Substitutions in a minibinder for the malolactic regulator of Tetragenococcus

The target is the malolactic regulator from Tetragenococcus, or possibly one domain of it: MKIQDLIYFKYLVDCSSFTKTAEAFYVSQPSISLSLKRLEDEFNTKLITRDLSTKSFHLKPAGEILYKNAGTVLDLLAATKKEMENTETRTVQLGFLPTIGGFYLPNLMPSMSKFISNLQLVEEESSEVMMDLLRENKLPIAISGGDSPKIEEPWVEQYLIDERPLQVCVAPDHPLAKESLITAEMLSDYSFICLDKEYTHYTMFERWAQANQINPSQVSYTKEIQTAGSFISSGVSIGIMIDLLVKNRTDIVTIPLENAPKFYISLVVNKKAVGNPLQQEFNQTLIDIATQRTKQAS

The starting minibinder is: MRRYRVRVRIETPEEIQEQAFDVLREHLGSIPNIVFLGEGEFILSNVSEEKIEEVKEELRVLIEYVLDQYEELKAPVDVRIEEI

Every structure and effect here comes from computing and comparing models of the complex, and none is measured.

1. We begin with Val23→Met/Gln69→Glu/Tyr70→Phe, using the starting design as our template. In the binder's first helix, Val23 grazes target Leu52 and Lys55. Gln69, in its second helix, lies against target Ile48 and Arg50 and shares a backbone hydrogen bond with the latter. Tyr70, in the following loop, hydrogen-bonds to target Arg50 and covers Arg50, Asp51, Leu52 and Lys55. This candidate is predicted to bind far more weakly, and we keep the template. It cannot be placed reliably on the target, so no contacts tell us which substitution is responsible.

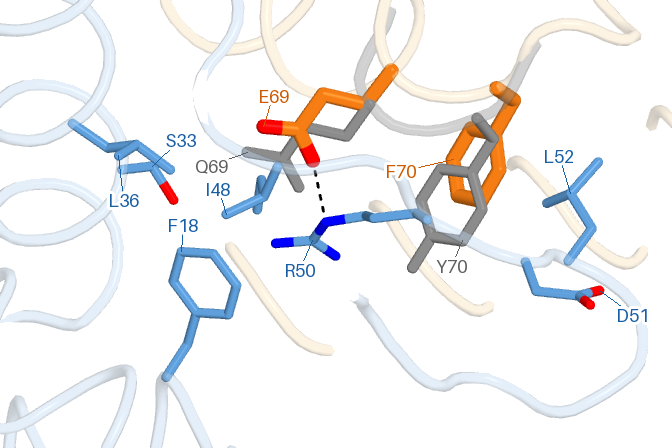
Gln69→Glu/Tyr70→Phe is shown with old side chains in gray, new ones in orange, and target residues, including Ile48, Arg50 and Leu52, in blue. Each close-up shows one of several predicted models, with close polar atoms joined by dashes; the text counts only contacts that most of the models share.

2. Gln69→Leu/Tyr70→Trp changes the two binder residues that meet target Arg50. Predicted binding is essentially unchanged, and the template stays. Leu69 keeps the backbone bond and touches target Phe18 and Ile48, while Trp70 covers the tyrosine's patch without its hydrogen bond. Elsewhere, binder Glu26 loses its salt bridge to target Lys55, and binder His27 shifts from target Gln29 to Phe18. Another large aromatic ring seems acceptable at position 70.

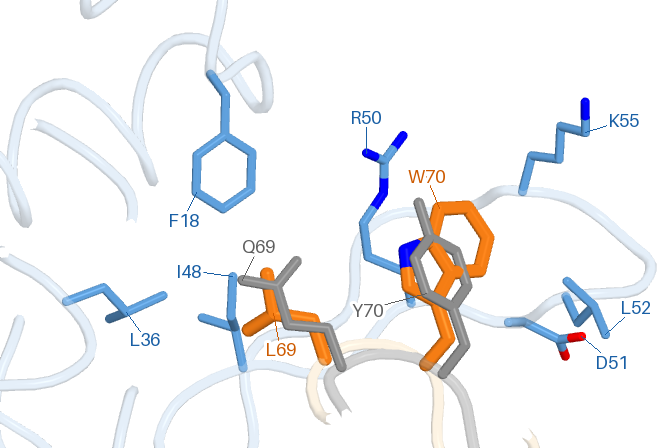
Gln69→Leu/Tyr70→Trp is shown beside target Phe18, Ile48, Arg50 and Leu52.

3. Now consider Leu62→Phe/Val66→Thr/Leu73→Met. In the binder's second helix, Leu62 rests on target Pro30 and Leu34, and Val66 brushes target Ser33; the loop residue Leu73 meets target Leu52. The predicted effect is negative, and we carry nothing forward. No dependable binding arrangement emerges. Phenylalanine may be too bulky here, or threonine less suited to a helix, but we cannot separate the substitutions.

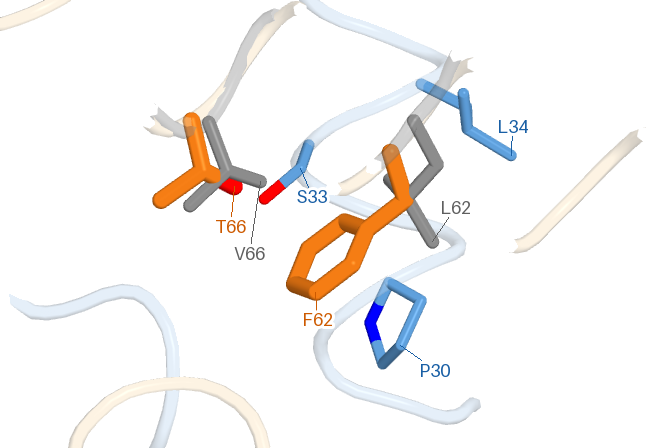
Leu62→Phe/Val66→Thr appears with target Pro30, Ser33 and Leu34.

4. In Gly29→Ser/Ile31→Val, the binder's first-helix Gly29 has no consistent partner, while Ile31, in the adjoining loop, touches target Pro30. This candidate is expected to be a stronger binder and becomes the template. Ser29 also lacks a steady target contact, and Val31 stays on Pro30. Binder His27 gains contact with target Phe18 and a hydrogen bond to target Ser33, while binder Tyr70 leaves target Lys55. The benefit may be indirect, with a less flexible residue at 29 or a smaller one at 31 settling the helix.

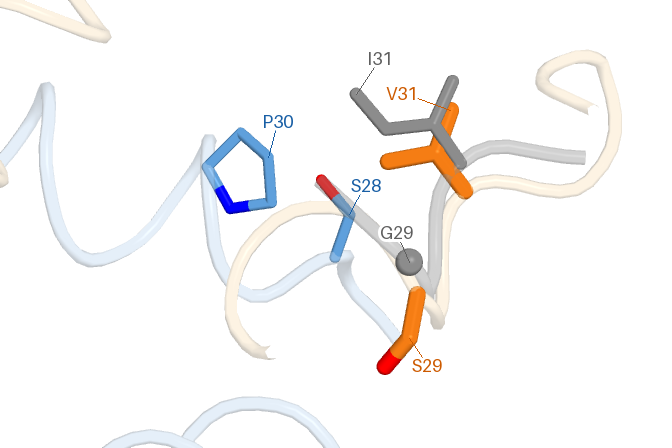
Gly29→Ser/Ile31→Val is drawn with target Ser28 and Pro30.

5. Tyr70→Arg/Glu71→Ile alters the binder loop, where Tyr70 lies across target Arg50, Asp51 and Leu52, and Glu71 just reaches Arg50. The result is a large predicted loss, so the template stands. The candidate's position on the target is uncertain. Adding a positive charge and removing a negative one beside Arg50 could cause repulsion, and the aromatic ring is gone too.

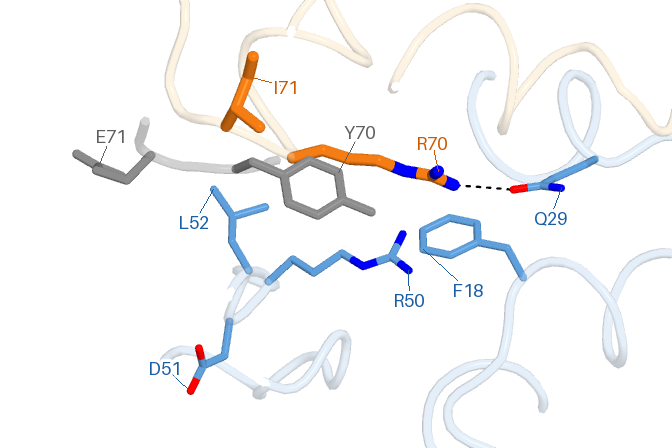
Tyr70→Arg/Glu71→Ile is shown near target Arg50, Asp51 and Leu52.

6. Next comes Val23→Leu/Glu26→Gln/Leu73→His. Binder Glu26 forms the salt bridge with target Lys55, while binder Leu73 and, marginally, Val23 touch target Leu52. The combination is predicted to diminish binding sharply and is set aside. There is no trustworthy arrangement to inspect. A polar histidine may be a poor partner for Leu52, although either accompanying substitution could contribute.

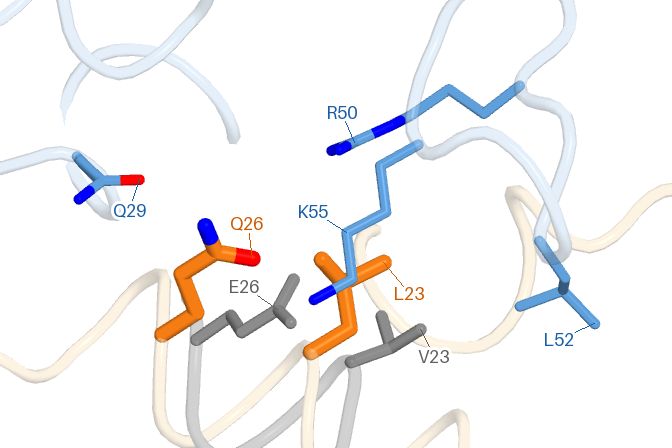
Val23→Leu/Glu26→Gln appears with target Gln29, Arg50, Leu52 and Lys55.

7. Gln19→Leu/Tyr70→Phe replaces a first-helix glutamine touching target Leu52 and the tyrosine that hydrogen-bonds to target Arg50. The candidate is expected to bind about as well as the template, which we retain. Leu19 still meets Leu52, and Phe70 keeps the ring contacts without the hydrogen bond. New hydrogen bonds link binder Gln69 to target Thr49 and binder Glu72 to the backbone of target Leu52. The hydroxyl looks dispensable, which suggests that phenylalanine alone does not explain candidate 1.

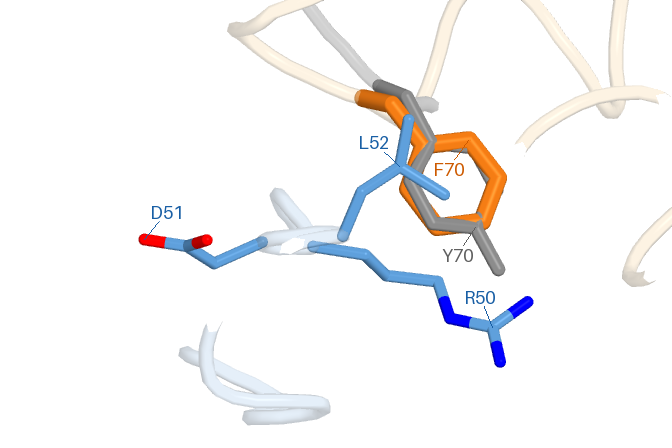
Tyr70→Phe is drawn against target Arg50, Asp51 and Leu52.

8. Val31→Ile/Tyr70→Glu restores the original binder residue beside target Pro30 and replaces the ring over target Arg50, Asp51 and Leu52. This is expected to be a much weaker binder, and the template is unchanged. No reliable complex emerges. Since the starting design accommodates Ile31, Glu70 is the likelier cause: it offers no broad flat surface and may be repelled by Asp51.

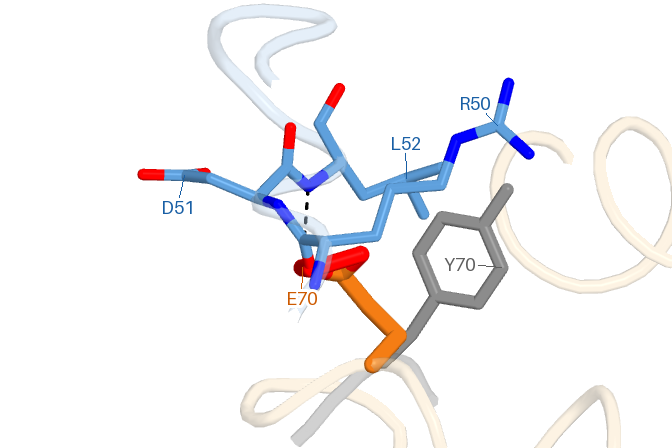
Tyr70→Glu is shown with target Arg50, Asp51 and Leu52.

9. Val23→Ile/Tyr70→His/Leu73→Tyr changes three binder residues around target Leu52, of which Val23 makes only glancing contact. The predicted effect is strongly negative, so none is kept. With the placement unresolved, we can only suggest that histidine is too small and polar for position 70, or that the larger residues at 23 and 73 crowd Leu52.

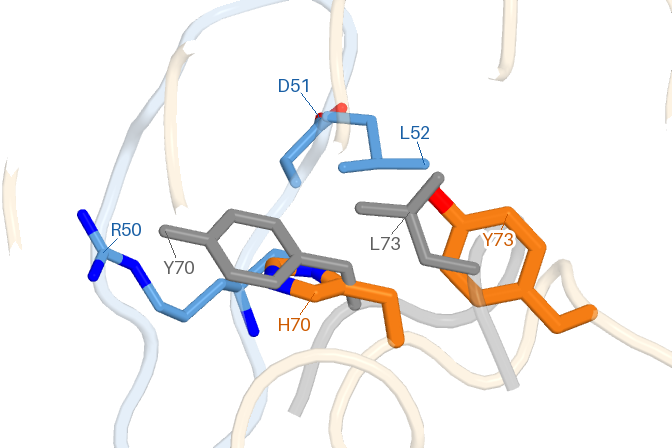
Tyr70→His/Leu73→Tyr appears beside target Arg50, Asp51 and Leu52.

10. We turn to Glu26→Ala/Tyr65→Ser/Asp68→Glu. Binder Glu26 and Asp68 form salt bridges with target Lys55 and Lys46, respectively. Tyr65, in the second helix, lies along target Ser33, Leu36, Lys37 and Glu40, hydrogen-bonding to Glu40 and the Lys37 backbone. The candidate is predicted to bind much more weakly and is dropped. It finds no well-defined position. Serine could hardly span the surface that tyrosine covers, making it a plausible cause, though not an isolated one.

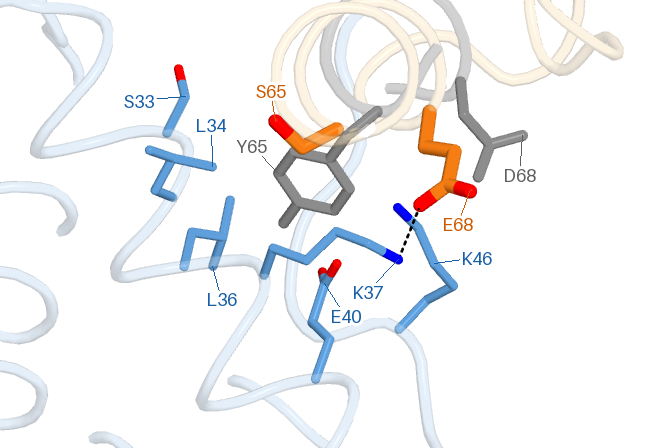
Tyr65→Ser/Asp68→Glu is drawn with target Ser33, Leu36, Lys37, Glu40 and Lys46.

11. Gln69→Glu/Glu72→Ile replaces the binder's glutamine against target Ile48 and Arg50 and its loop glutamate against target Leu52. We see a large predicted loss and keep the template. The complex is too uncertain to give contacts. Candidate 1 also carries Glu69, so a negative charge may be costly to bury here, despite the nearby arginine.

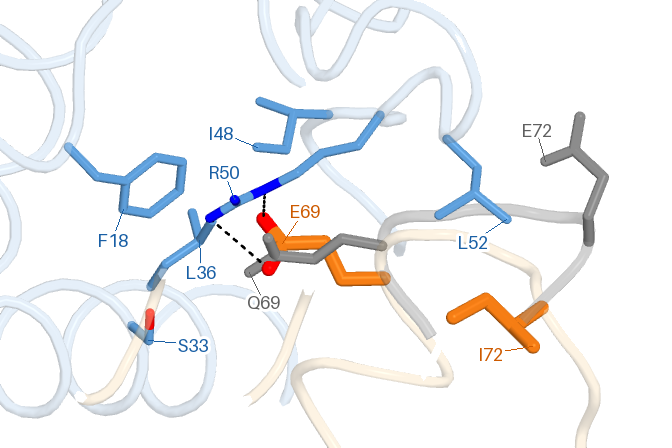
Gln69→Glu/Glu72→Ile is shown near target Ile48, Arg50 and Leu52.

12. In Glu26→Gln/Val61→His, the outgoing glutamate pairs with target Lys55, and the second-helix valine leans on target Lys37. The pair is predicted to diminish binding greatly and is not adopted. Gln26 only skims target Gln29 and Lys55, and His61 makes no lasting contact. Either loss could matter; at 61, an aliphatic side chain probably suits the hydrocarbon stem of Lys37 better than histidine does.

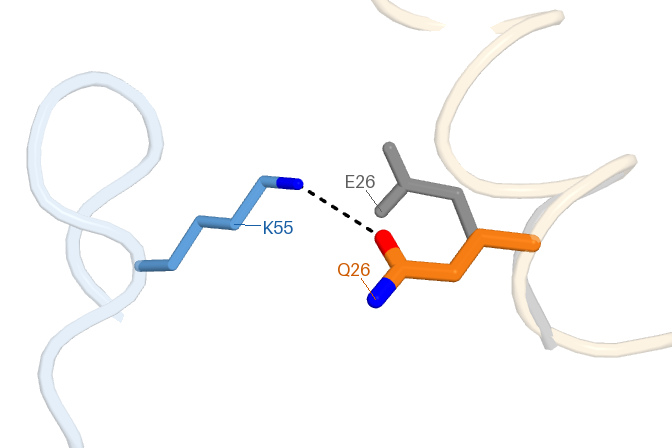
Glu26→Gln appears with target Lys55.

13. Gln69→Leu/Glu72→Leu puts leucines where binder Gln69 meets target Ile48 and Arg50, and binder Glu72 meets target Leu52. This is expected to be a weaker binder, so the template holds. Leu69 behaves as in candidate 2, Leu72 touches Leu52, and binder Val23 settles against target Leu52 and Lys55. However, binder Leu73 leaves Leu52, binder His27 no longer rests against target Gln29, and binder Tyr65 loses its bond to the target Lys37 backbone. Since candidate 2 tolerates Leu69, we may suspect that Leu72 displaces its neighbor.

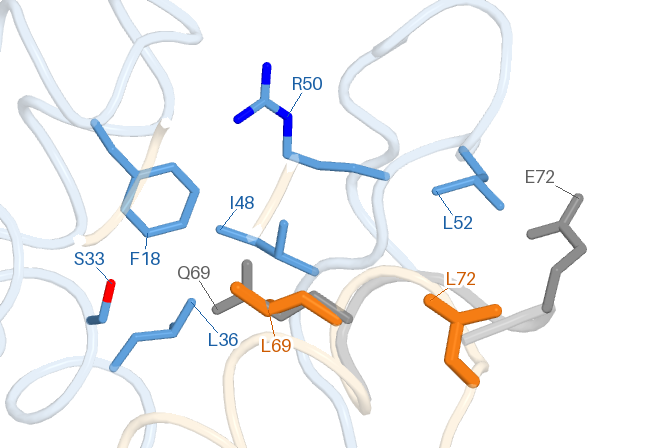
Gln69→Leu/Glu72→Leu is drawn beside target Phe18, Ile48, Arg50 and Leu52.

14. Now take His27→Glu/Val61→Ile/Glu72→Gln. His27, in the binder's first helix, touches target Phe18, Gln29, Pro30 and Ser33, hydrogen-bonding to Gln29 and Ser33. Binder Val61 and Glu72 meet target Lys37 and Leu52, respectively. This candidate is predicted to bind far more tightly and becomes the template. Glu27 keeps both hydrogen bonds and lies against Gln29 and Pro30, Ile61 stays on Lys37, and Gln72 scarcely reaches Leu52. Binder Gln69 gains a hydrogen bond to target Arg50, while binder Glu26 loses its salt bridge. A carboxylate may accept stronger hydrogen bonds, and isoleucine may cover the lysine better, but no single substitution can take the credit.

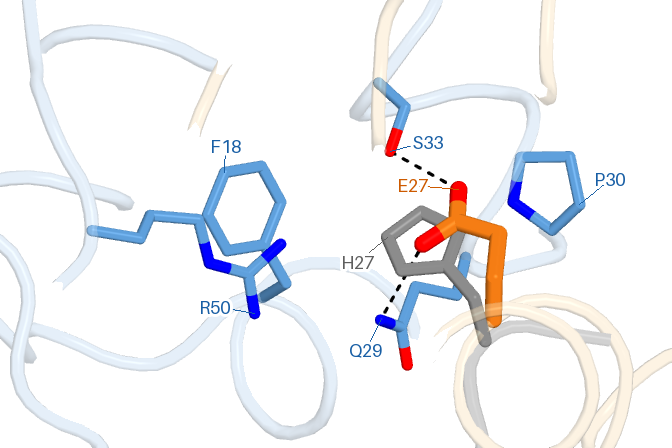
His27→Glu is shown with target Phe18, Gln29, Pro30, Ser33 and Arg50.

15. Val66→Met/Gln69→Lys changes the binder's second helix, where Val66 brushes target Ser33 and Gln69 hydrogen-bonds to target Arg50. The outcome is a predicted loss, and the template remains. Met66 contacts target Phe18 and Ser33. Lys69 keeps the backbone bond to Arg50, forms a salt bridge with target Glu40 and bonds to the target Ile48 backbone. These additions do not explain the result; perhaps they fail to repay the loss of glutamine's extra bond to Arg50 and of binder Tyr65's contact with Ser33.

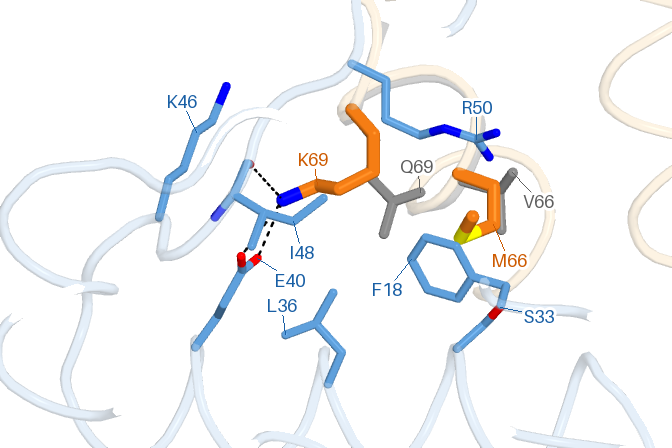
Val66→Met/Gln69→Lys appears among target Phe18, Ser33, Glu40, Ile48 and Arg50.

The best design overall is candidate 14, which carries Gly29→Ser/Ile31→Val and His27→Glu/Val61→Ile/Glu72→Gln and is expected to be a much stronger binder than the starting design.

Its sequence is: MRRYRVRVRIETPEEIQEQAFDVLREELSSVPNIVFLGEGEFILSNVSEEKIEEVKEELRILIEYVLDQYEQLKAPVDVRIEEI

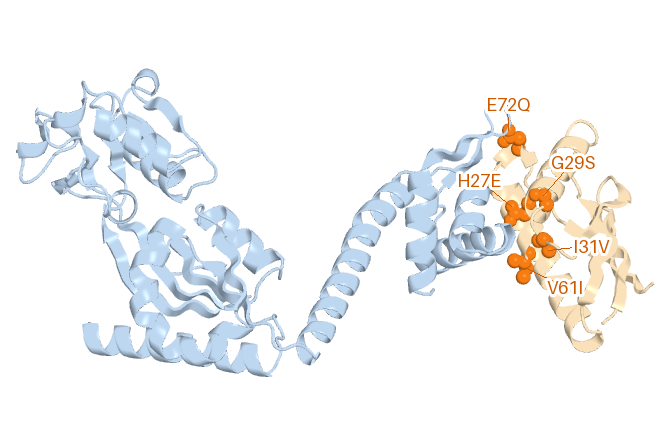
The whole final complex shows the target in pale blue and the binder in pale orange, with side chains that differ from the start as orange spheres.

So what does this target want? Along the target helix from Gln29 to Glu40, the predictions favor hydrogen bonding flanked by compact hydrophobic contacts. Binder position 27, a glutamate in the best design, bonds to target Gln29 and Ser33. Aliphatic residues at binder positions 31, 61 and 62 cover target Pro30, Leu34 and Lys37, and binder Tyr65 supplies both surface and hydrogen bonds.

Along target Lys46 to Leu52, the predictions favor a binder with aspartate at 68, glutamine at 69, a large aromatic ring at 70 and leucine at 73. Phenylalanine and tryptophan appear tolerable in place of Tyr70. The salt bridge to target Lys55 seems dispensable, although every candidate replacing binder Glu26 shows a large predicted loss.

The predictions disfavor binders with a charge at 69, arginine, glutamate or histidine at 70, serine at 65, histidine at 61, or a replacement for Leu73. Because every substitution comes with others, these preferences remain inferences from combinations.